# Editing a nanobody against the ribonuclease P protein

The surface this nanobody covers is a stretch of β-strands bordered by helices and loops, where hydrophobic side chains lie among arginines and lysines. It belongs to the protein component of ribonuclease P from Eubacteriales. Every structure and binding effect described here is a prediction from evaluating computer-built interfaces, with nothing measured.

Target sequence: MNKAYRLRKNREFQYVYRRGKSSATAHMVLIVAKRRDKGIKIGFSISKKIGCAVVRNRIKRQMREAVRVEIPRIKPGHTLIFVARAPITKMNFGGLQKDMVYLMKRTKVWMEEP

Starting nanobody: QVQLQESGGGSVQAGGSLTLSCAASGYTYSIWAMGWFRQAPGKENEGVAAIFLEIPFTTYADSVKGRFTISRDNAKDTVYLRMNSLKPEDTAIYYCASFSAGTVGTGKPDYWGQGTQVTVSS

Here is the predicted structure of the unmutated complex.
């Protein structure tokens, strides 16, 4: 995933947690908030209870790759945070990507055409 | 199908401390956040504190910041509200509440406990 799309600052995470709209599956939560500009920022929250650092880094890489190919279909002017839930450790890549697309549709940040 | 059970309420003099606990049971994996609301006589219900179970985020009402601490037991579906430096205006019925991810942004909990009385005398 291009570094320009990465949400990095804790203050920005806290803003989305406080103000965002959310939807969930058994495996993850998507929280979305509108931005003041037309950019797209994507963040991931994977708590230590999910697993050790190796497991958490694997999940983060999978989530980044799954969302990367969908970025053209994300409505501009939104910040997205994907929060891992414990059952995510047992998902394959295809299932993970399907959950992400489903959640983007439910939170109304999915575009049928780029 | 979430049940919430509060405990730890009671009477204390101003400046004292109490710790409330709330145990969740039933369909608890649906819980995204848990928190405390309070209702004083003649006043509207107000949010006191909340803790999110899957992200590192807590919130507090301005009136309790620095005095109250919300925390959770990592192994159990139990949250705690440690109340220090209590004042008479903290007197209220305190309710535990839980939110799903779909409701947390609305401020309206999915489930409520029965409430526990906290009385702070001057």
């Amino acid at each position: 995933m291009n570094k320009a799309y990465r949400l990095r600052k804790n203050r920005e995470f806290q803003y989305v947690y406080r103000r965002g709209k959310s939807s969930a599956t058994a495996h993850m939560v998507l929280i979305v908030a509108k931005r003041r500009d037309k950019g797209i920022k994507i963040g991931f929250s994977i708590s230590k209870k999910i697993g050790c650092a190796v497991v958490r880094n694997r999940i983060k890489r999978q989530m980044r790759e799954a969302v990367r190919v969908e970025i053209p279909r994300i409505k501009p002017g939104h910040t997205l945070i994907f929060v891992a839930r414990a059952p995510i450790t047992k998902m394959n890549f295809g299932g993970l990507q399907k959950d992400m697309v489903y959640l983007m549709k439910r939170t109304k940040v999915w575009m049928e055409e780029p | 199908q979430v049940q919430l059970q509060e405990s730890g309420g009671g009477s204390v003099q101003a400046g004292g401390s109490l710790t409330l606990s709330c145990a969740a049971s039933g369909y608890t994996y649906s819980i995204w956040a848990m928190g405390w609301f309070r209702q004083a006589p003649g006043k509207e219900n107000e949010g006191v504190a909340a803790i999110f179970l899957e992200i590192p985020f807590t919130t507090y009402a301005d009136s309790v910041k620095g005095r109250f601490t919300i925390s959770r037991d990592n192994a159990k579906d139990t949250v705690y509200l440690r109340m220090n430096s209590l004042k008479p205006e903290d007197t209220a019925i305190y309710y535990c509440a839980s939110f799903s991810a779909g409701t947390v942004g609305t401020g309206k909990p999915d489930y409520w406990g029965q409430g526990t009385q906290v009385t702070v005398s001057s």

Residues are numbered sequentially along each chain, not by an antibody scheme. Each mutant is built on, and compared with, the incumbent, the best design so far.

## S30D and G102S

The binder's Ser30 in CDR1 becomes aspartate, and Gly102 in CDR3 becomes serine. Neither has known contacts, because the starting design cannot be placed reliably on the target.

The pair is predicted to be advantageous, and this mutant becomes the incumbent. Asp30 forms a salt bridge with the target's Arg85, while Ser102 makes no lasting contact. Charge pairing is a plausible reason, though the serine could also help by restricting its loop.

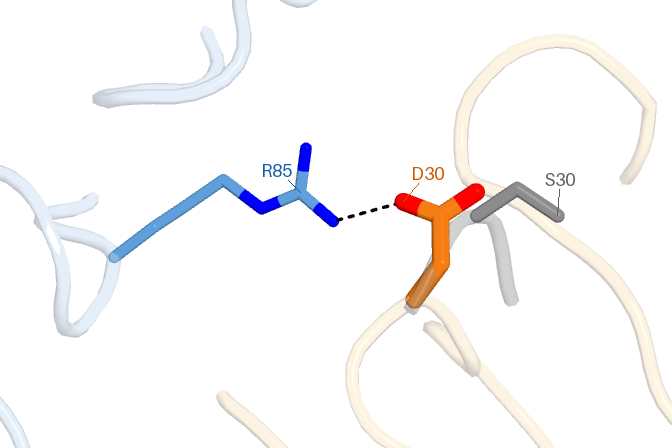
S30D beside the target's Arg85, with the old side chain gray, the new one orange and target residues blue. Only one of the repeated predictions is pictured each time, with dashes for its possible hydrogen bonds; only those that persist from model to model count as bonds in the text.

## F52Y, S100L and G105R

These edits replace Phe52 in CDR2 and Ser100 and Gly105 in CDR3, none of which steadily touches the target.

Together they are predicted to be tolerated, with no real change, so the incumbent stays. Arg105 now rests against the target's Lys21, while Tyr52 and Leu100 remain out of contact. Packing between like-charged residues may offer little net benefit.

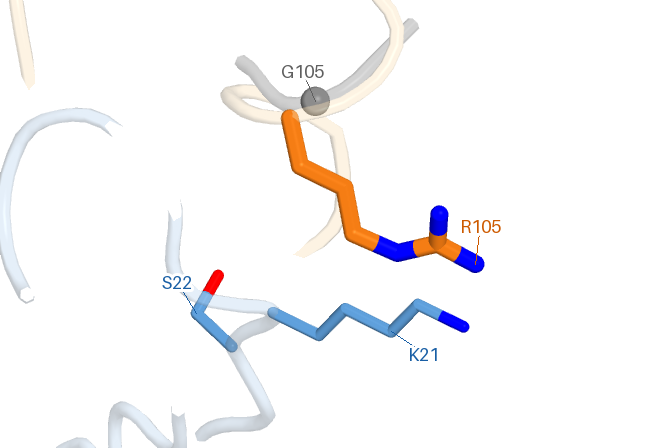
G105R with the target's Lys21 and Ser22.

## E54A, P56G and A101L

In CDR2, Glu54 grazes the target's Ser45, Ser47, Val83 and Ala84, and Pro56 lies against its Tyr17 while making a backbone hydrogen bond to its Gln14. Ala101 in CDR3 sits on the target's Val29.

The combination is predicted to be severely damaging, leaving no reliable pose. Glycine may loosen a loop that proline holds in shape, leucine may crowd a snug site, and a negative charge is also lost.

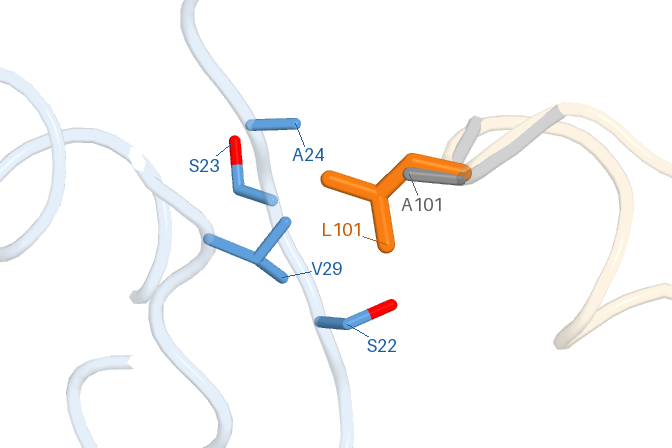
A101L, overlaid on the earlier design's pose, with the target's Ser22, Ser23, Ala24 and Val29.

## D30G and F57G

Glycine replaces both Asp30, the partner of the target's Arg85, and Phe57 in CDR2, whose ring lies against the target's Tyr17 and Arg18.

This mutant is predicted to be highly damaging, and its placement becomes uncertain. Glycine supplies neither charge nor a packing surface, and either loss could matter.

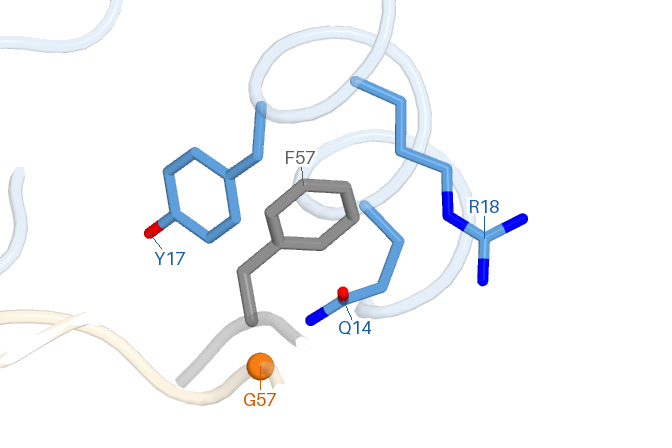
F57G with the target's Gln14, Tyr17 and Arg18.

## D30Q and F57Q

Here glutamine replaces Asp30, which pairs with the target's Arg85, and Phe57, which covers its Tyr17 and Arg18.

The exchange is predicted to be severely damaging, with no dependable pose. Glutamine restores some bulk compared with glycine, but its neutral, polar amide is probably a poor substitute for the ring, the charge or both.

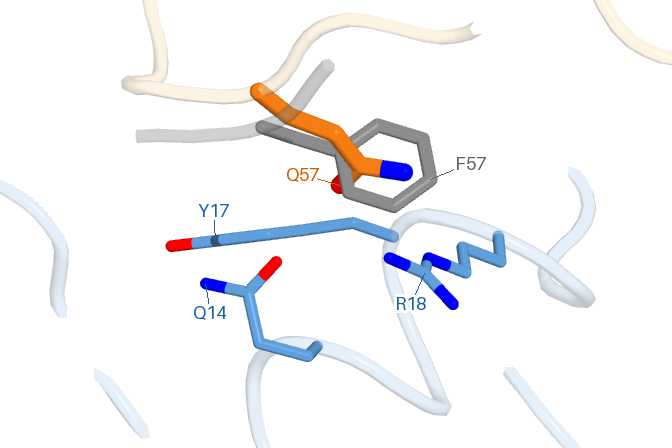
F57Q with the target's Gln14, Tyr17 and Arg18.

## F57E and A101Y

Phe57, on the target's Tyr17 and Arg18, becomes glutamate. Ala101, on the target's Val29, becomes tyrosine.

These edits are predicted to be very damaging, and the model finds no settled pose even though Asp30 is kept. Glutamate could in principle pair with Arg18, but it gives up aromatic packing. Tyrosine may also be too large for the space alanine fills.

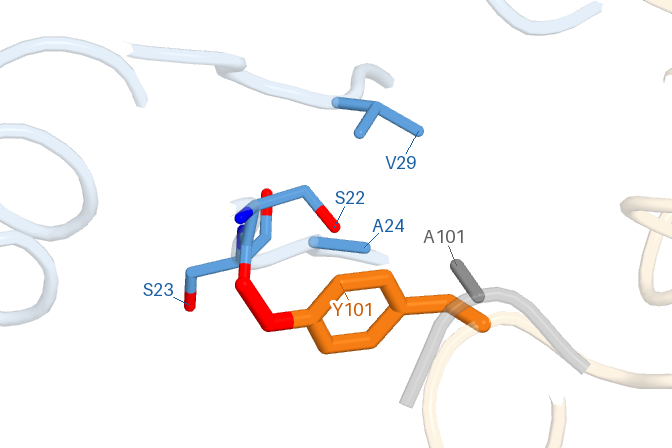
A101Y with the target's Ser22, Ser23, Ala24 and Val29.

## M34I and G105R

Met34 in CDR1 becomes isoleucine and Gly105 becomes arginine. Neither original residue has a steady contact with the target.

This pairing is predicted to be advantageous, and both edits pass into the new incumbent. Arg105 hydrogen-bonds to the backbone of the target's Arg18 and Arg19 and lies against its Arg19 and Gly20. Ile34 stays out of contact, but the binder's Tyr29 gains a backbone hydrogen bond to the target's Arg85, and its Trp32 gains packing on the target's Ile31.

Arginine is well suited to donating hydrogen bonds to backbone carbonyls. Yet G105R brought no gain with its earlier companions, so its value may depend on context, or Ile34 may help by adjusting CDR1.

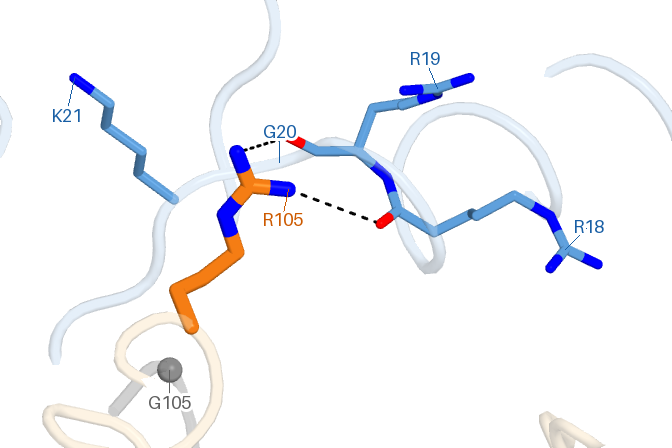
G105R with the target's Arg18, Arg19, Gly20 and Lys21.

## D30Q and E54Y

In the current incumbent, Asp30 and Glu54 each form a salt bridge with the target's Arg85. They become glutamine and tyrosine, respectively.

The result is predicted to be severely damaging, and no convincing pose remains. Removing both acids probably leaves this basic patch without a counter-charge, and tyrosine adds bulk that may not fit.

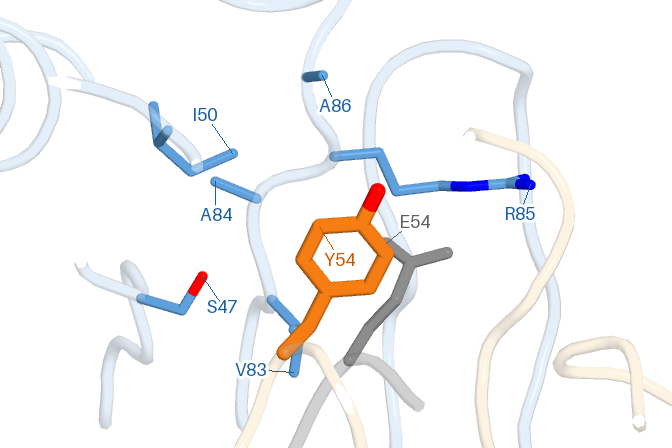
E54Y with the target's Ser47, Ile50, Val83, Ala84, Arg85 and Ala86.

## W32F, E54D and F57Y

Trp32 in CDR1 covers the target's Val29, Ile31 and Val83. Glu54 pairs with its Arg85, and Phe57 rests on its Tyr17 and Arg18. Each is exchanged for a chemical relative.

Even so, the set is predicted to be highly damaging, with no trustworthy pose. A smaller ring, a shorter acid and an added hydroxyl could each upset a close fit, and their effects cannot be separated here.

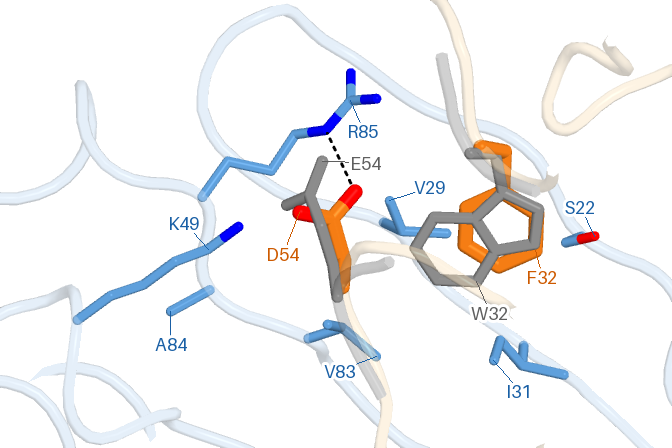
E54D and W32F with the target's Ser22, Val29, Ile31, Lys49, Val83, Ala84 and Arg85.

## D30K, I55G and S102R

Asp30 pairs with the target's Arg85, Ile55 in CDR2 packs against its Tyr17 and Val83, and Ser102 just brushes its Ser22.

Replacing them in this way is predicted to be severely damaging, and the binder loses its defined position. The mutant brings positive charge toward an already basic surface and removes a hydrophobic side chain, both plausible costs.

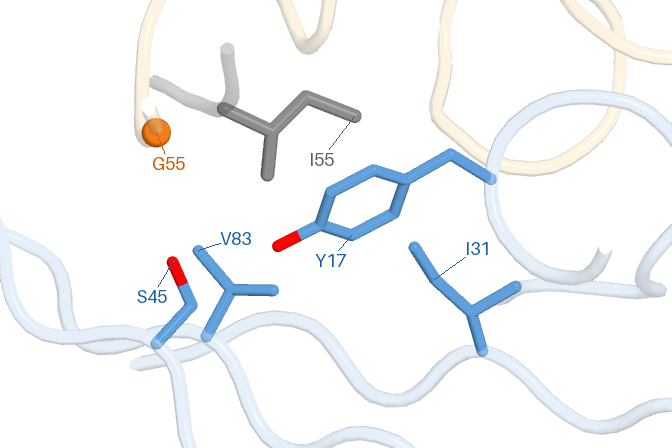
I55G with the target's Tyr17, Ile31, Ser45 and Val83.

## W32V, L53W and R105Y

Trp32 spans the target's Val29, Ile31 and Val83, and Leu53 in CDR2 lightly touches its Lys49. Arg105 hydrogen-bonds to the backbone of the target's Arg18 and Arg19 and leans on its Arg19 and Gly20.

The mutant is predicted to be very damaging and has no reliable pose. Valine probably covers too little of the hydrophobic patch, tryptophan may crowd position 53, and tyrosine is unlikely to reproduce arginine's hydrogen bonding.

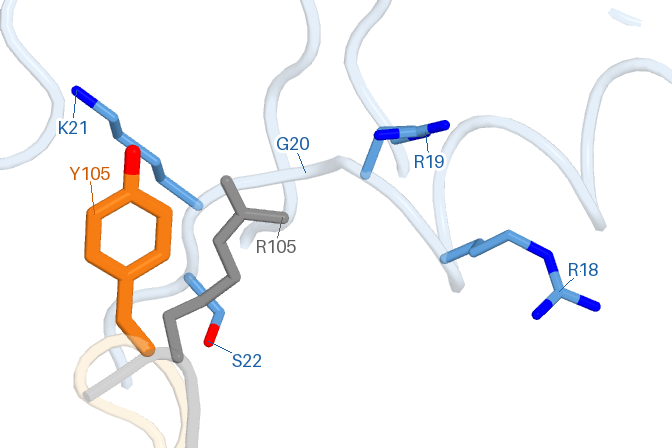
R105Y, overlaid on the earlier design's pose, with the target's Arg18, Arg19, Gly20, Lys21 and Ser22.

## D30T and F57Y

Threonine replaces Asp30, the partner of the target's Arg85, and tyrosine replaces Phe57, which lies on its Tyr17 and Arg18.

The two are predicted to be severely damaging, leaving the pose unresolved. Since tyrosine keeps the ring, either its hydroxyl is unwelcome or the change at position 30 is costly in this background, or both.

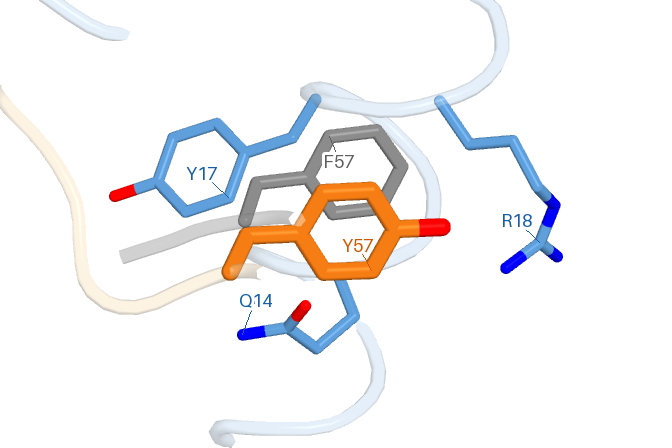
F57Y with the target's Gln14, Tyr17 and Arg18.

## W32F, F57Y and R105E

These edits alter Trp32 on the target's Val29, Ile31 and Val83, Phe57 on its Tyr17 and Arg18, and Arg105 along its Arg18 to Gly20 segment.

They are predicted to be highly damaging, again without a dependable pose. An acid might seem to suit a basic segment, but glutamate cannot donate the backbone hydrogen bonds that arginine does. W32F and F57Y could also account for the loss.

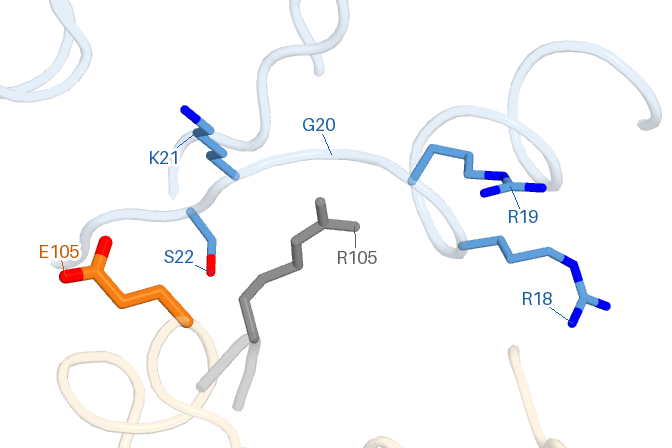
R105E, overlaid on the earlier design's pose, with the target's Arg18, Arg19, Gly20, Lys21 and Ser22.

## F99L, S100L and T103S

Phe99, Ser100 and Thr103 all lie in CDR3, and none makes steady contact with the target.

Changing them is predicted to be strongly advantageous, and the mutant becomes the incumbent. The new side chains also stay out of contact, but the interface shifts. The binder's Glu54 trades its salt bridge with the target's Arg85 for one with Lys49. Its Ala101 gains packing on Arg85 and loses a backbone hydrogen bond to the target's Ser22, against which the binder's Val104 now packs. The binder's Tyr29 loses its hydrogen bond to Arg85.

The edits may reshape CDR3 so that the binder seats better, though the contacts alone do not explain so large a gain.

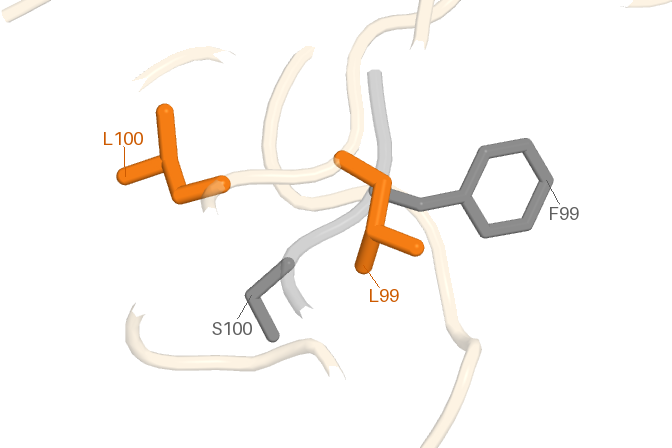
F99L and S100L, with no target residue close enough to be drawn.

## I55M, P56T and V104I

Ile55 touches the target's Tyr17 and Val83, while Pro56 rests on its Tyr17 and hydrogen-bonds through the backbone to its Gln14. Val104 lies against the target's Ser22 and Ser23.

This set is predicted to be severely damaging, and the pose is no longer reliable. Methionine and threonine may make CDR2 too flexible, and isoleucine may overfill the space beside the serines.

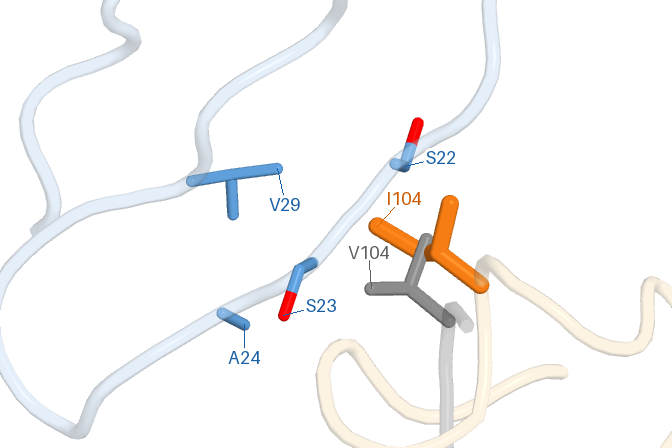
V104I, overlaid on the earlier design's pose, with the target's Ser22, Ser23, Ala24 and Val29.

## E54Q and V104A

Glu54 packs against the target's Lys49 and forms a salt bridge with it. Val104 sits on the target's Ser22 and Ser23.

The pair is predicted to be very damaging, although a pose survives. Gln54 hydrogen-bonds to the target's Arg85 instead, Ala104 only skims Ser22, and the binder's Arg105 loses the packing it has on the target's Arg106 in the incumbent. Lost charge pairing and reduced packing probably share the cost.

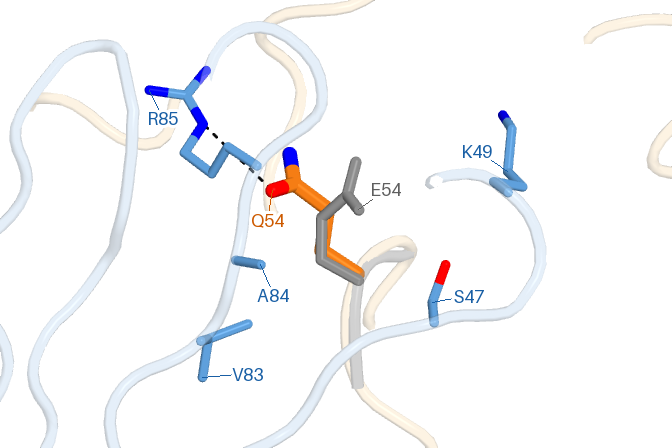
E54Q with the target's Ser47, Lys49, Val83, Ala84 and Arg85.

## D30S and F52Y

Asp30, salt-bridged to the target's Arg85, returns to serine. Phe52, which has no steady contact, becomes tyrosine.

These edits are predicted to be tolerated, making little difference, and the incumbent is retained. Ser30 barely reaches Arg85, and Tyr52 stays out of contact. The salt bridge thus seems dispensable in this background. Every damaging mutant that changed Asp30 also changed another contacting residue, so those losses cannot be assigned to position 30.

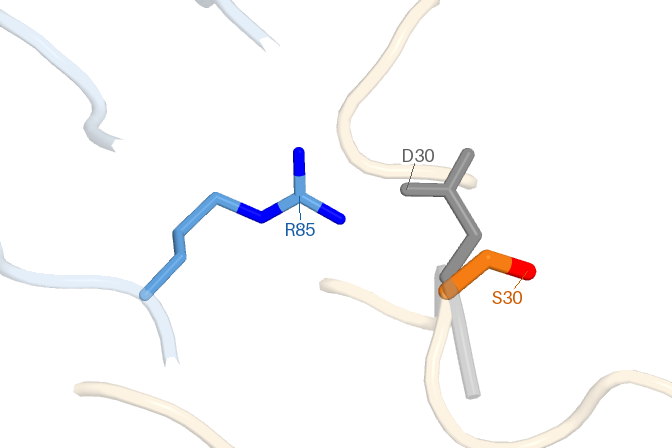
D30S with the target's Arg85.

## The resulting design

The best design carries S30D, M34I, F99L, S100L, G102S, T103S and G105R. It is predicted to bind far better than the start, with a confidently modelled interface.

Final nanobody: QVQLQESGGGSVQAGGSLTLSCAASGYTYDIWAIGWFRQAPGKENEGVAAIFLEIPFTTYADSVKGRFTISRDNAKDTVYLRMNSLKPEDTAIYYCASLLASSVRTGKPDYWGQGTQVTVSS

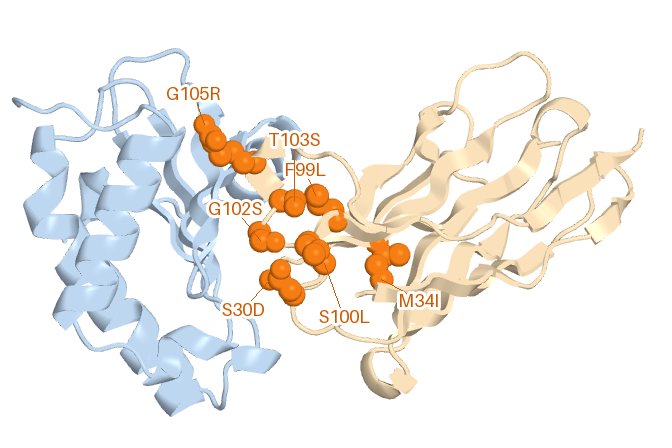
The whole final complex, with the target pale blue, the binder pale orange and side chains that differ from the start as orange spheres.

## What this target wants

The predictions favor a closely fitted hydrophobic center. The binder's large, aromatic Trp32 covers the target's Val29, Ile31 and Val83. In CDR2, branched Ile55, rigid Pro56 and aromatic Phe57 gather around the target's Tyr17, also reaching its Val83, Gln14 and Arg18, respectively.

Around that center, they favor glutamate at binder position 54, facing the target's Lys49. Aspartate at 30 complements the target's Arg85, though serine appears to suffice in the final background. In CDR3, they favor small Ala101 against the target's Arg85 and Val104 against its Ser22 and Ser23. The binder's Arg105 ends up on the target's Ser23 and Arg106, close to a like charge, so its own benefit is uncertain. Leu99, Leu100 and Ser103 are favored as a group despite making no steady contact.

The predictions argue against changing Trp32 or the Glu54 to Phe57 stretch, even conservatively, and against adding bulk at 101 or resizing 104. Because every mutant combines edits, these cautions rest on patterns across mutants and are not established for any single position.